The binder covers a surface built from two kinds of structure on its target, a PadR-family transcriptional regulator from Eubacteriales. Helices present tyrosines, aliphatic side chains and a glutamate, while the neighbouring strands and their connecting loop carry a methionine and a run of arginines and lysines.

Target sequence: MKVDKSLITGSTTMLVLSLLKDGDKYGYEMIKELEKKSDETFSLKEGTLYPILHGLEVDGMVESYSKESEMGRKRKYYRLTKKGLRLLEEKKEEWNLFASKVNKVLGGSGYALA

Starting binder, a 92-residue minibinder: GNEDYDYLKNKQEEVIRLLEKNQNDPNFLEIALDLIRQFFKEVKKHVDVPDDILEYSADFLLNYVEDSVFDGDFDLDDFEDSMEDILEFLFQ

The two are predicted to dock like this:
Amino acid sequence: MKVDKSLITGSTTMLVLSLLKDGDKYGYEMIKELEKKSDETFSLKEGTLYPILHGLEVDGMVESYSKESEMGRKRKYYRLTKKGLRLLEEKKEEWNLFASKVNKVLGGSGYALA
Amino acid sequence: GNEDYDYLKNKQEEVIRLLEKNQNDPNFLEIALDLIRQFFKEVKKHVDVPDDILEYSADFLLNYVEDSVFDGDFDLDDFEDSMEDILEFLFQ
Repeated sequence: MKVDKSLITGSTTMLVLSLLKDGDKYGYEMIKELEKKSDETFSLKEGTLYPILHGLEVDGMVESYSKESEMGRKRKYYRLTKKGLRLLEEKKEEWNLFASKVNKVLGGSGYALA
Repeated sequence: GNEDYDYLKNKQEEVIRLLEKNQNDPNFLEIALDLIRQFFKEVKKHVDVPDDILEYSADFLLNYVEDSVFDGDFDLDDFEDSMEDILEFLFQ
């Protein structure tokens, strides 16, 4: 079952920030983790992730650094800054309010649809 | 343009054929990493994007191969899809 892209687009920044809350990650790792956590419901393309990470880095919400893989190959890791964590919490609050109100209009309890 | 996209698409298909041919080679990981690096040397000749975009794109596919081969999860069809998505991204 496929989720309409417009529903995913509104939450993508929040999801990217959320992936970094538990630890620093590189881009491929972030996409795999998102697929795993969403039971493959969300599929974030590589070309969509890069502009989001770049914009977040420019805005000071994430930082990047290099670290070697087990093969000795450099990987670009991203980490959440304090500003990024605050943005994540704001986005989660906005999402919870939005989802709650949508569910109320639909006539169900918010958690019955989760 | 379209001519550069078609050329690189053909190079992508060649990479996929070589990966398939070498899947049982004990040096598959090193072969795959080298093929991706060579592919991006061709990309650099035909796509006018900032170096950091090229580096991100190459790093993504190199990480994909390294992690999936180490985990025993490498799937050629999924890798081909990822490679195609990267190519489309580079031409946007």

The binder's third helix made most of the starting contacts, stretching from target Y50 past Y28 to R73 and R75. Its second helix met target M71, and its fourth lay against the stretch from target K45 to P51. All structures and effects on binding described here were computed, not measured. Each variant was made from the running best and compared with it, and mutations always refer to the binder.

The mutation L33I left predicted affinity essentially unchanged. On the second helix, isoleucine rested against target M71 as leucine had, suggesting that this hydrophobic contact tolerated a change in branching. The starting design remained the running best.

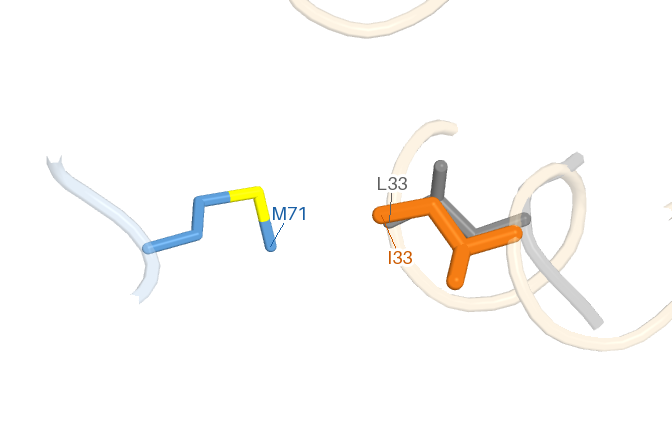
L33I beside target M71, with the old side chain in gray, the new one in orange and target residues in blue. Throughout, dashed lines are the polar contacts of just the one model drawn; the text follows the consensus of the predictions, so the two can differ.

With E66H, predicted affinity fell sharply. The third-helix glutamate had formed salt bridges with target R73 and R75, hydrogen-bonded to S69 and touched M71. Histidine managed only contact with R73 and a hydrogen bond to R75. A largely neutral ring was probably a poor substitute for a carboxylate beside these arginines.

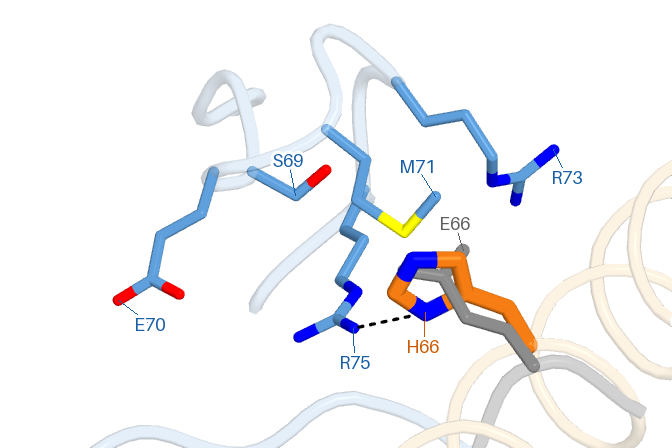
E66H with target S69, E70, M71, R73 and R75.

The pair L62Y and S82D was strongly disfavored by the calculation. Tyrosine preserved the leucine's contact with target R73, but on the fourth helix aspartate replaced a hydrogen bond to target E46 with a nearby like charge. Binder E66 also lost its bond to target S69. Repulsion is a plausible cause, although neither mutation was tested alone.

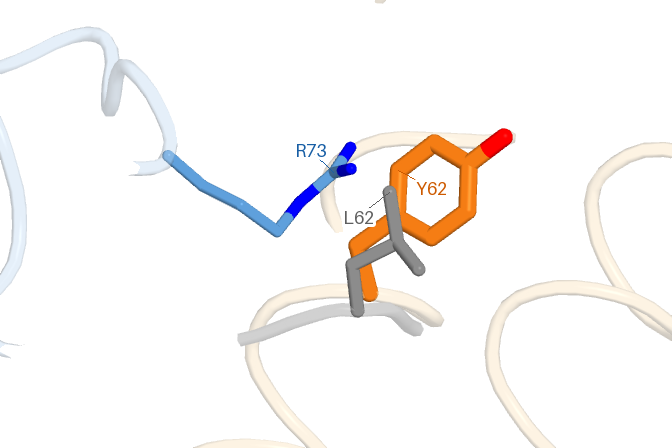
L62Y beside target R73.

A variant combining D52A and F70R ranked far lower and could not be placed reliably on the target. At opposite ends of the third helix, D52 had hydrogen-bonded to target Y50 and F70 had leaned on target M71. Alanine cannot make that bond, and arginine may have been unwelcome near the basic strands.

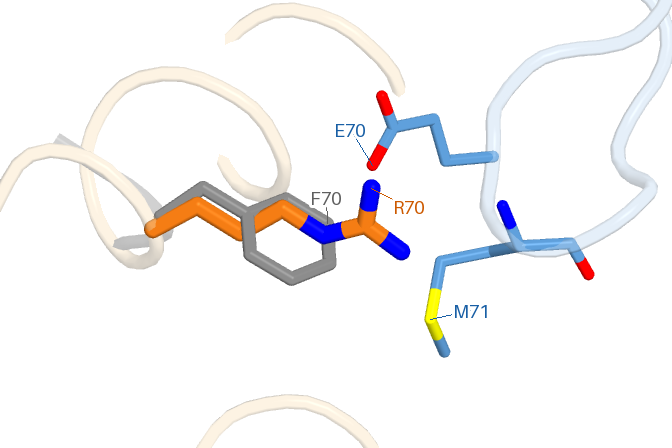
F70R near target E70 and M71, with the variant laid onto the earlier pose.

Introducing F60N with D67Q caused a large decrease in predicted affinity, again without a dependable binding geometry. F60 had nestled among target G27, Y28, I31 and E46, while D67 had engaged Y26 and Y28 and paired with R75. The amides removed a broad nonpolar surface and a charge together, and either loss could have mattered.

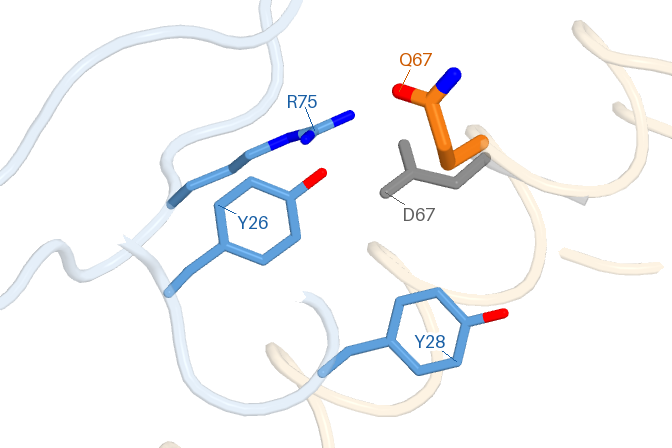
D67Q near target Y26, Y28 and R75, with the variant laid onto the earlier pose.

F60L together with Y64I ranked about level with the running best and was not retained. Leucine kept only the contact with target E46, isoleucine still met target Y28, and binder D67 gained a salt bridge to target K32. Aromatic rings were apparently dispensable here when both replacements stayed hydrophobic.

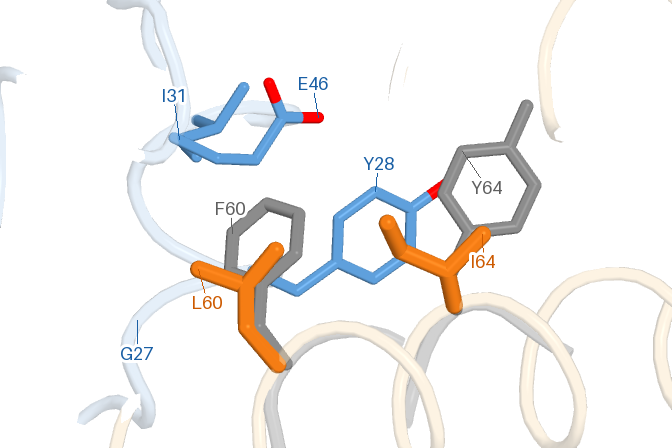
F60L and Y64I with target G27, Y28, I31 and E46.

When D59N, L62F, F70H and F89A were combined, predicted affinity dropped steeply. N59 gave up the salt bridge to target R73, although F62 still touched that arginine. H70 no longer held target M71, and A89 only grazed G47 where phenylalanine had covered G47, Y50 and P51. Hydrogen bonds to target E46 also disappeared, leaving too many losses to single one out.

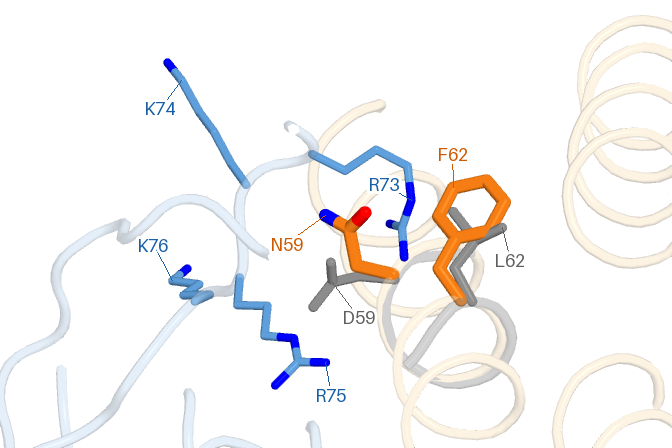
D59N and L62F with target R73, K74, R75 and K76.

For D59E with Y64F, predicted affinity rose, and this variant became the running best. The longer glutamate traded the salt bridge with target R73 for contact with R75 and K76, including a hydrogen bond to the K76 backbone. F64 lay against target Y28 as tyrosine had. The extra reach may have helped, but so may the more hydrophobic ring.

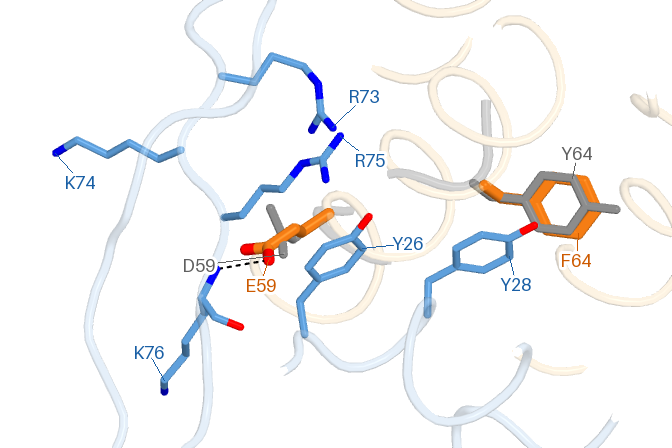
D59E and Y64F with target Y26, Y28, R73, K74, R75 and K76.

N63D made no appreciable difference to the ranking and was set aside. In the middle of the third helix, aspartate turned the hydrogen bonds with target R73 and R75 into salt bridges while staying against Y26 and Y28. The cost of desolvating a charge may have offset the added attraction.

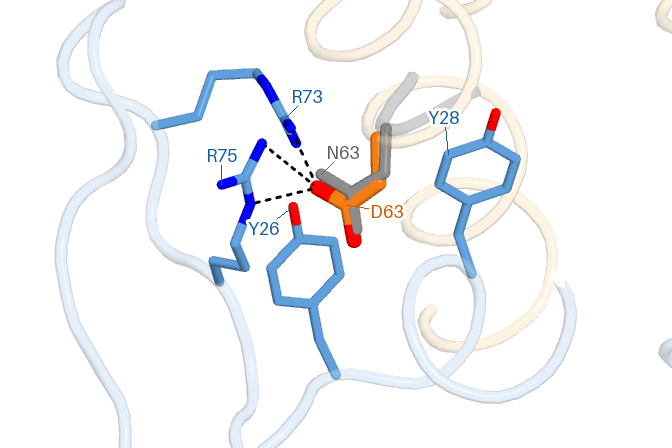
N63D with target Y26, Y28, R73 and R75.

The calculation favored Y56F, which was carried forward. Removing the hydroxyl sacrificed a hydrogen bond to the backbone of target E46, but the ring kept its contacts with E46 and Y50 and also reached target L49, L53 and Y78. Freed from satisfying a polar group, it presumably settled more comfortably into this nonpolar patch.

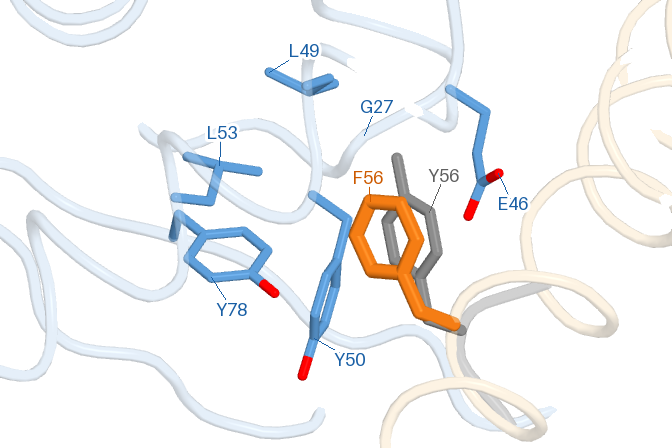
Y56F with target G27, E46, L49, Y50, L53 and Y78.

A variant carrying E30W, I53F, F60N and F89Y ranked far lower, and its position on the target was uncertain. Larger side chains had been introduced at the fringe of target M71, against Y50 and beside G47. F60N again put a polar group in a hydrophobic seat, making it a recurring suspect, though it was never isolated.

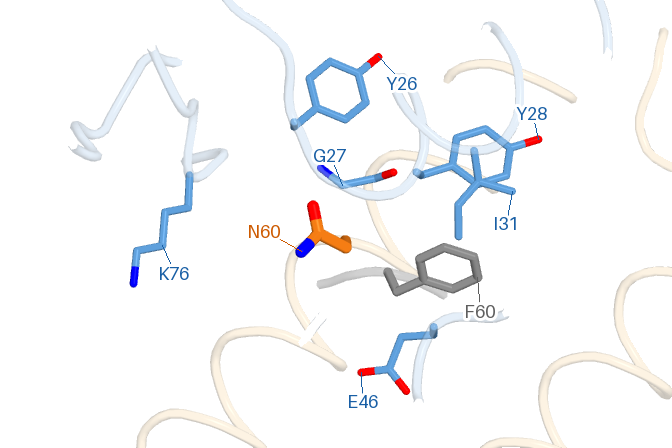
F60N near target Y26, G27, Y28, I31, E46 and K76, with the variant laid onto the earlier pose.

I53T decreased predicted affinity greatly. Isoleucine on the third helix had pressed against target Y50, whereas the smaller, more polar threonine scarcely reached it. The binder shifted, losing the D52 hydrogen bond to that tyrosine and the distant contacts of L29 and L33 with target M71. This small hydrophobic contact seems to have helped position the whole binder.

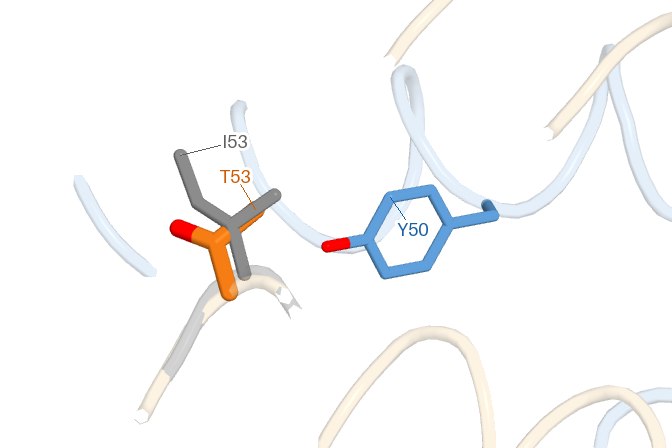
I53T beside target Y50, with the old binder laid onto the new pose.

Pairing E66L with I86L was heavily disfavored, and no trustworthy complex emerged. Leucine at 66 could neither pair with target R73 and R75 nor hydrogen-bond to S69. The exchange at 86, beside target E46, was chemically milder. Given the result with E66H, the missing carboxylate is the likelier explanation.

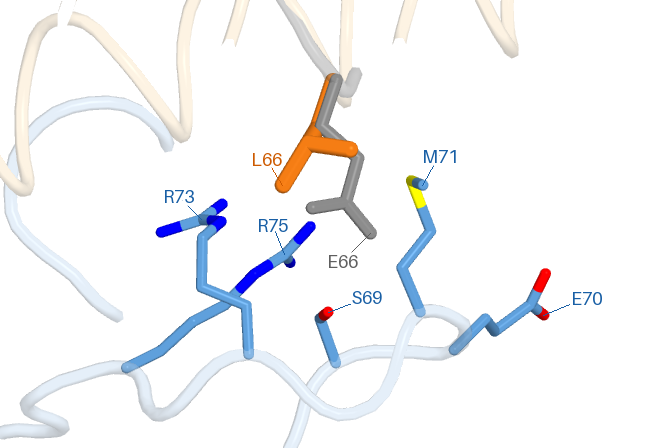
E66L near target S69, E70, M71, R73 and R75, with the variant laid onto the earlier pose.

The combination of E59L, N63D, S82H and D85N increased predicted affinity and became the running best. H82 hydrogen-bonded to target E46, where serine by then had no steady contact. N85 also bonded to E46, giving up a salt bridge with K45. D63 paired with target R73 and R75, and although L59 lost the backbone bond to K76, binder E55 gained salt bridges to K74 and K76. F56 lost touch with target L53 and Y78. Since N63D alone had changed little, better polar partners for E46 are an attractive, though unproven, explanation.

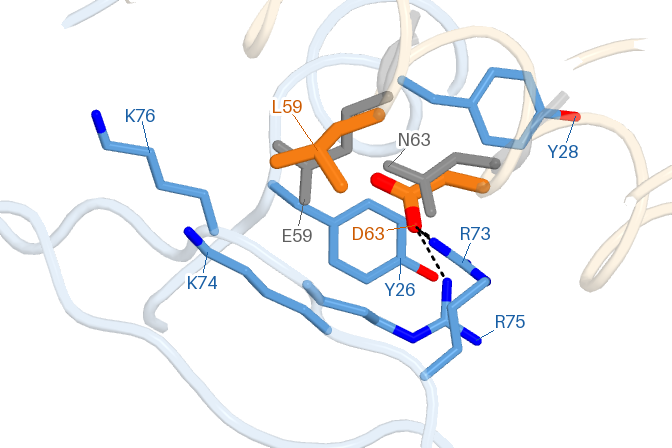
N63D and E59L with target Y26, Y28, R73, K74, R75 and K76.

After L59F, predicted affinity held steady, so leucine stayed. Phenylalanine lay against target K76, whereas leucine had only brushed R73, K74 and K76. Added bulk along these flexible side chains apparently contributed little.

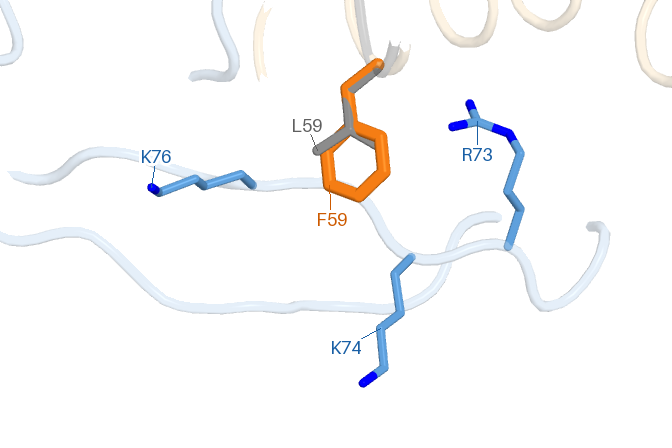
L59F with target R73, K74 and K76.

D52S ranked much the same as the running best and was not adopted. Serine preserved the hydrogen bond to target Y50, suggesting that a neutral polar group served this end of the third helix as well as a charge did.

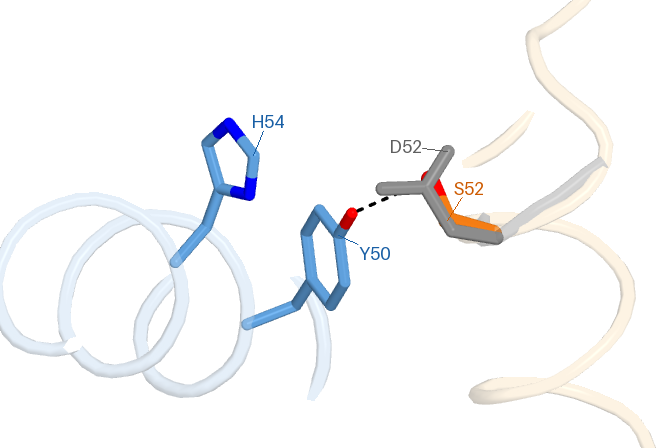
D52S with target Y50 and H54.

With F56T, F60E, L62Y and F70E, predicted affinity fell a long way. The binder moved, and T56 met target K76 instead of E46, L49 and Y50. E60 left the site beside target Y28 to bond with H54, K76 and Y78. Y62 still touched target R73, but binder residues 29, 33 and 70 all lost target M71. The new polar contacts apparently could not repay the loss of hydrophobic packing.

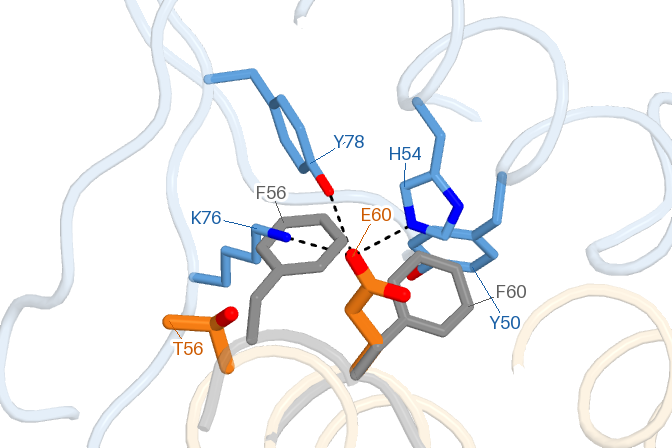
F60E and F56T with target Y50, H54, K76 and Y78, with the old binder laid onto the new pose.

The variant D63T ranked lower. Threonine touched target Y26 and R75 but lost the contact with Y28 and the salt bridges to R73 and R75, and neighbouring contacts rearranged. Asparagine and aspartate had both bonded to these arginines, so the short, branched threonine probably lacked the geometry to do so.

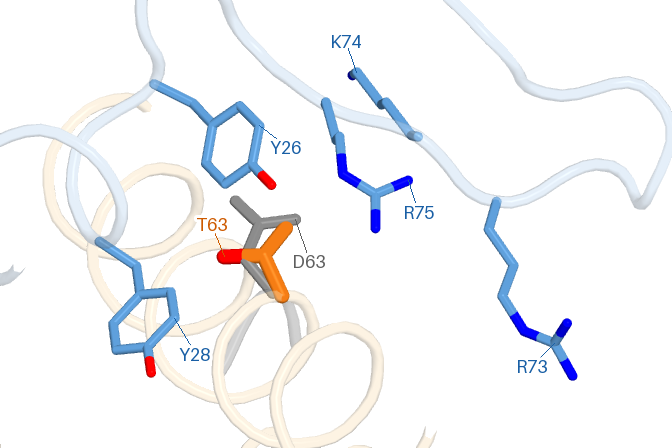
D63T with target Y26, Y28, R73, K74 and R75.

L33W was neither favored nor disfavored by the calculation, and leucine was kept. Tryptophan touched target R73 as well as M71, but binder L29 lost its own contact with M71. The large ring seems to have redistributed the packing without improving it.

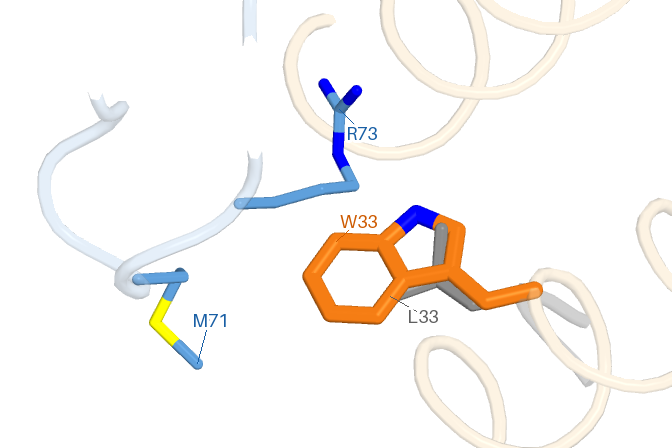
L33W with target M71 and R73.

The best design overall carried Y56F, D59L (by way of glutamate), N63D, Y64F, S82H and D85N. Its predicted affinity was far higher than that of the starting design, and its interface was modelled with confidence.

Final sequence: GNEDYDYLKNKQEEVIRLLEKNQNDPNFLEIALDLIRQFFKEVKKHVDVPDDILEFSALFLLDFVEDSVFDGDFDLDDFEDHMENILEFLFQ

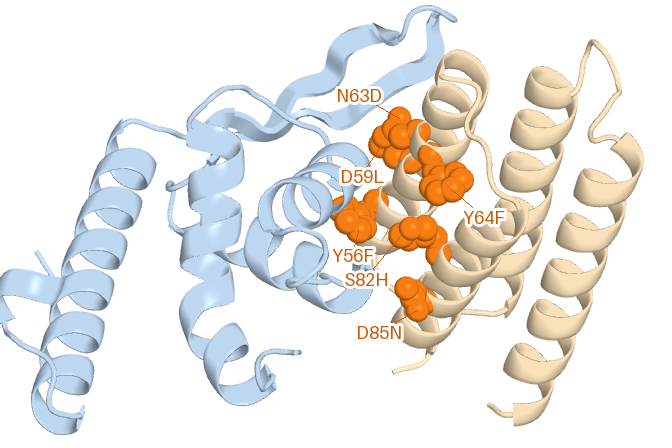
The whole final complex, with the target in pale blue, the binder in pale orange and side chains that differ from the start as orange spheres.

For this target, the predictions favor a third helix with distinct hydrophobic and acidic regions. Binder I53 and F56 suit the patch around target Y50, with phenylalanine preferred to tyrosine at 56, while nonpolar residues at 60 and 64 suit target Y28. Toward target R73 and R75, the predictions favor glutamate at 66 and aspartate or asparagine at 63. D67, F70 and F89 are reasonable to keep, although they were changed only alongside other mutations. Neutral hydrogen-bonding side chains at 82 and 85 appear to complement target E46.

There is more latitude at 33 and 59, where other hydrophobic residues ranked alike, and at 52, where serine sufficed. The clearest changes to avoid are threonine at 53 or 63 and loss of the carboxylate at 66. Combined mutations also caution against a polar residue at 60 or an acid at 82, facing target E46.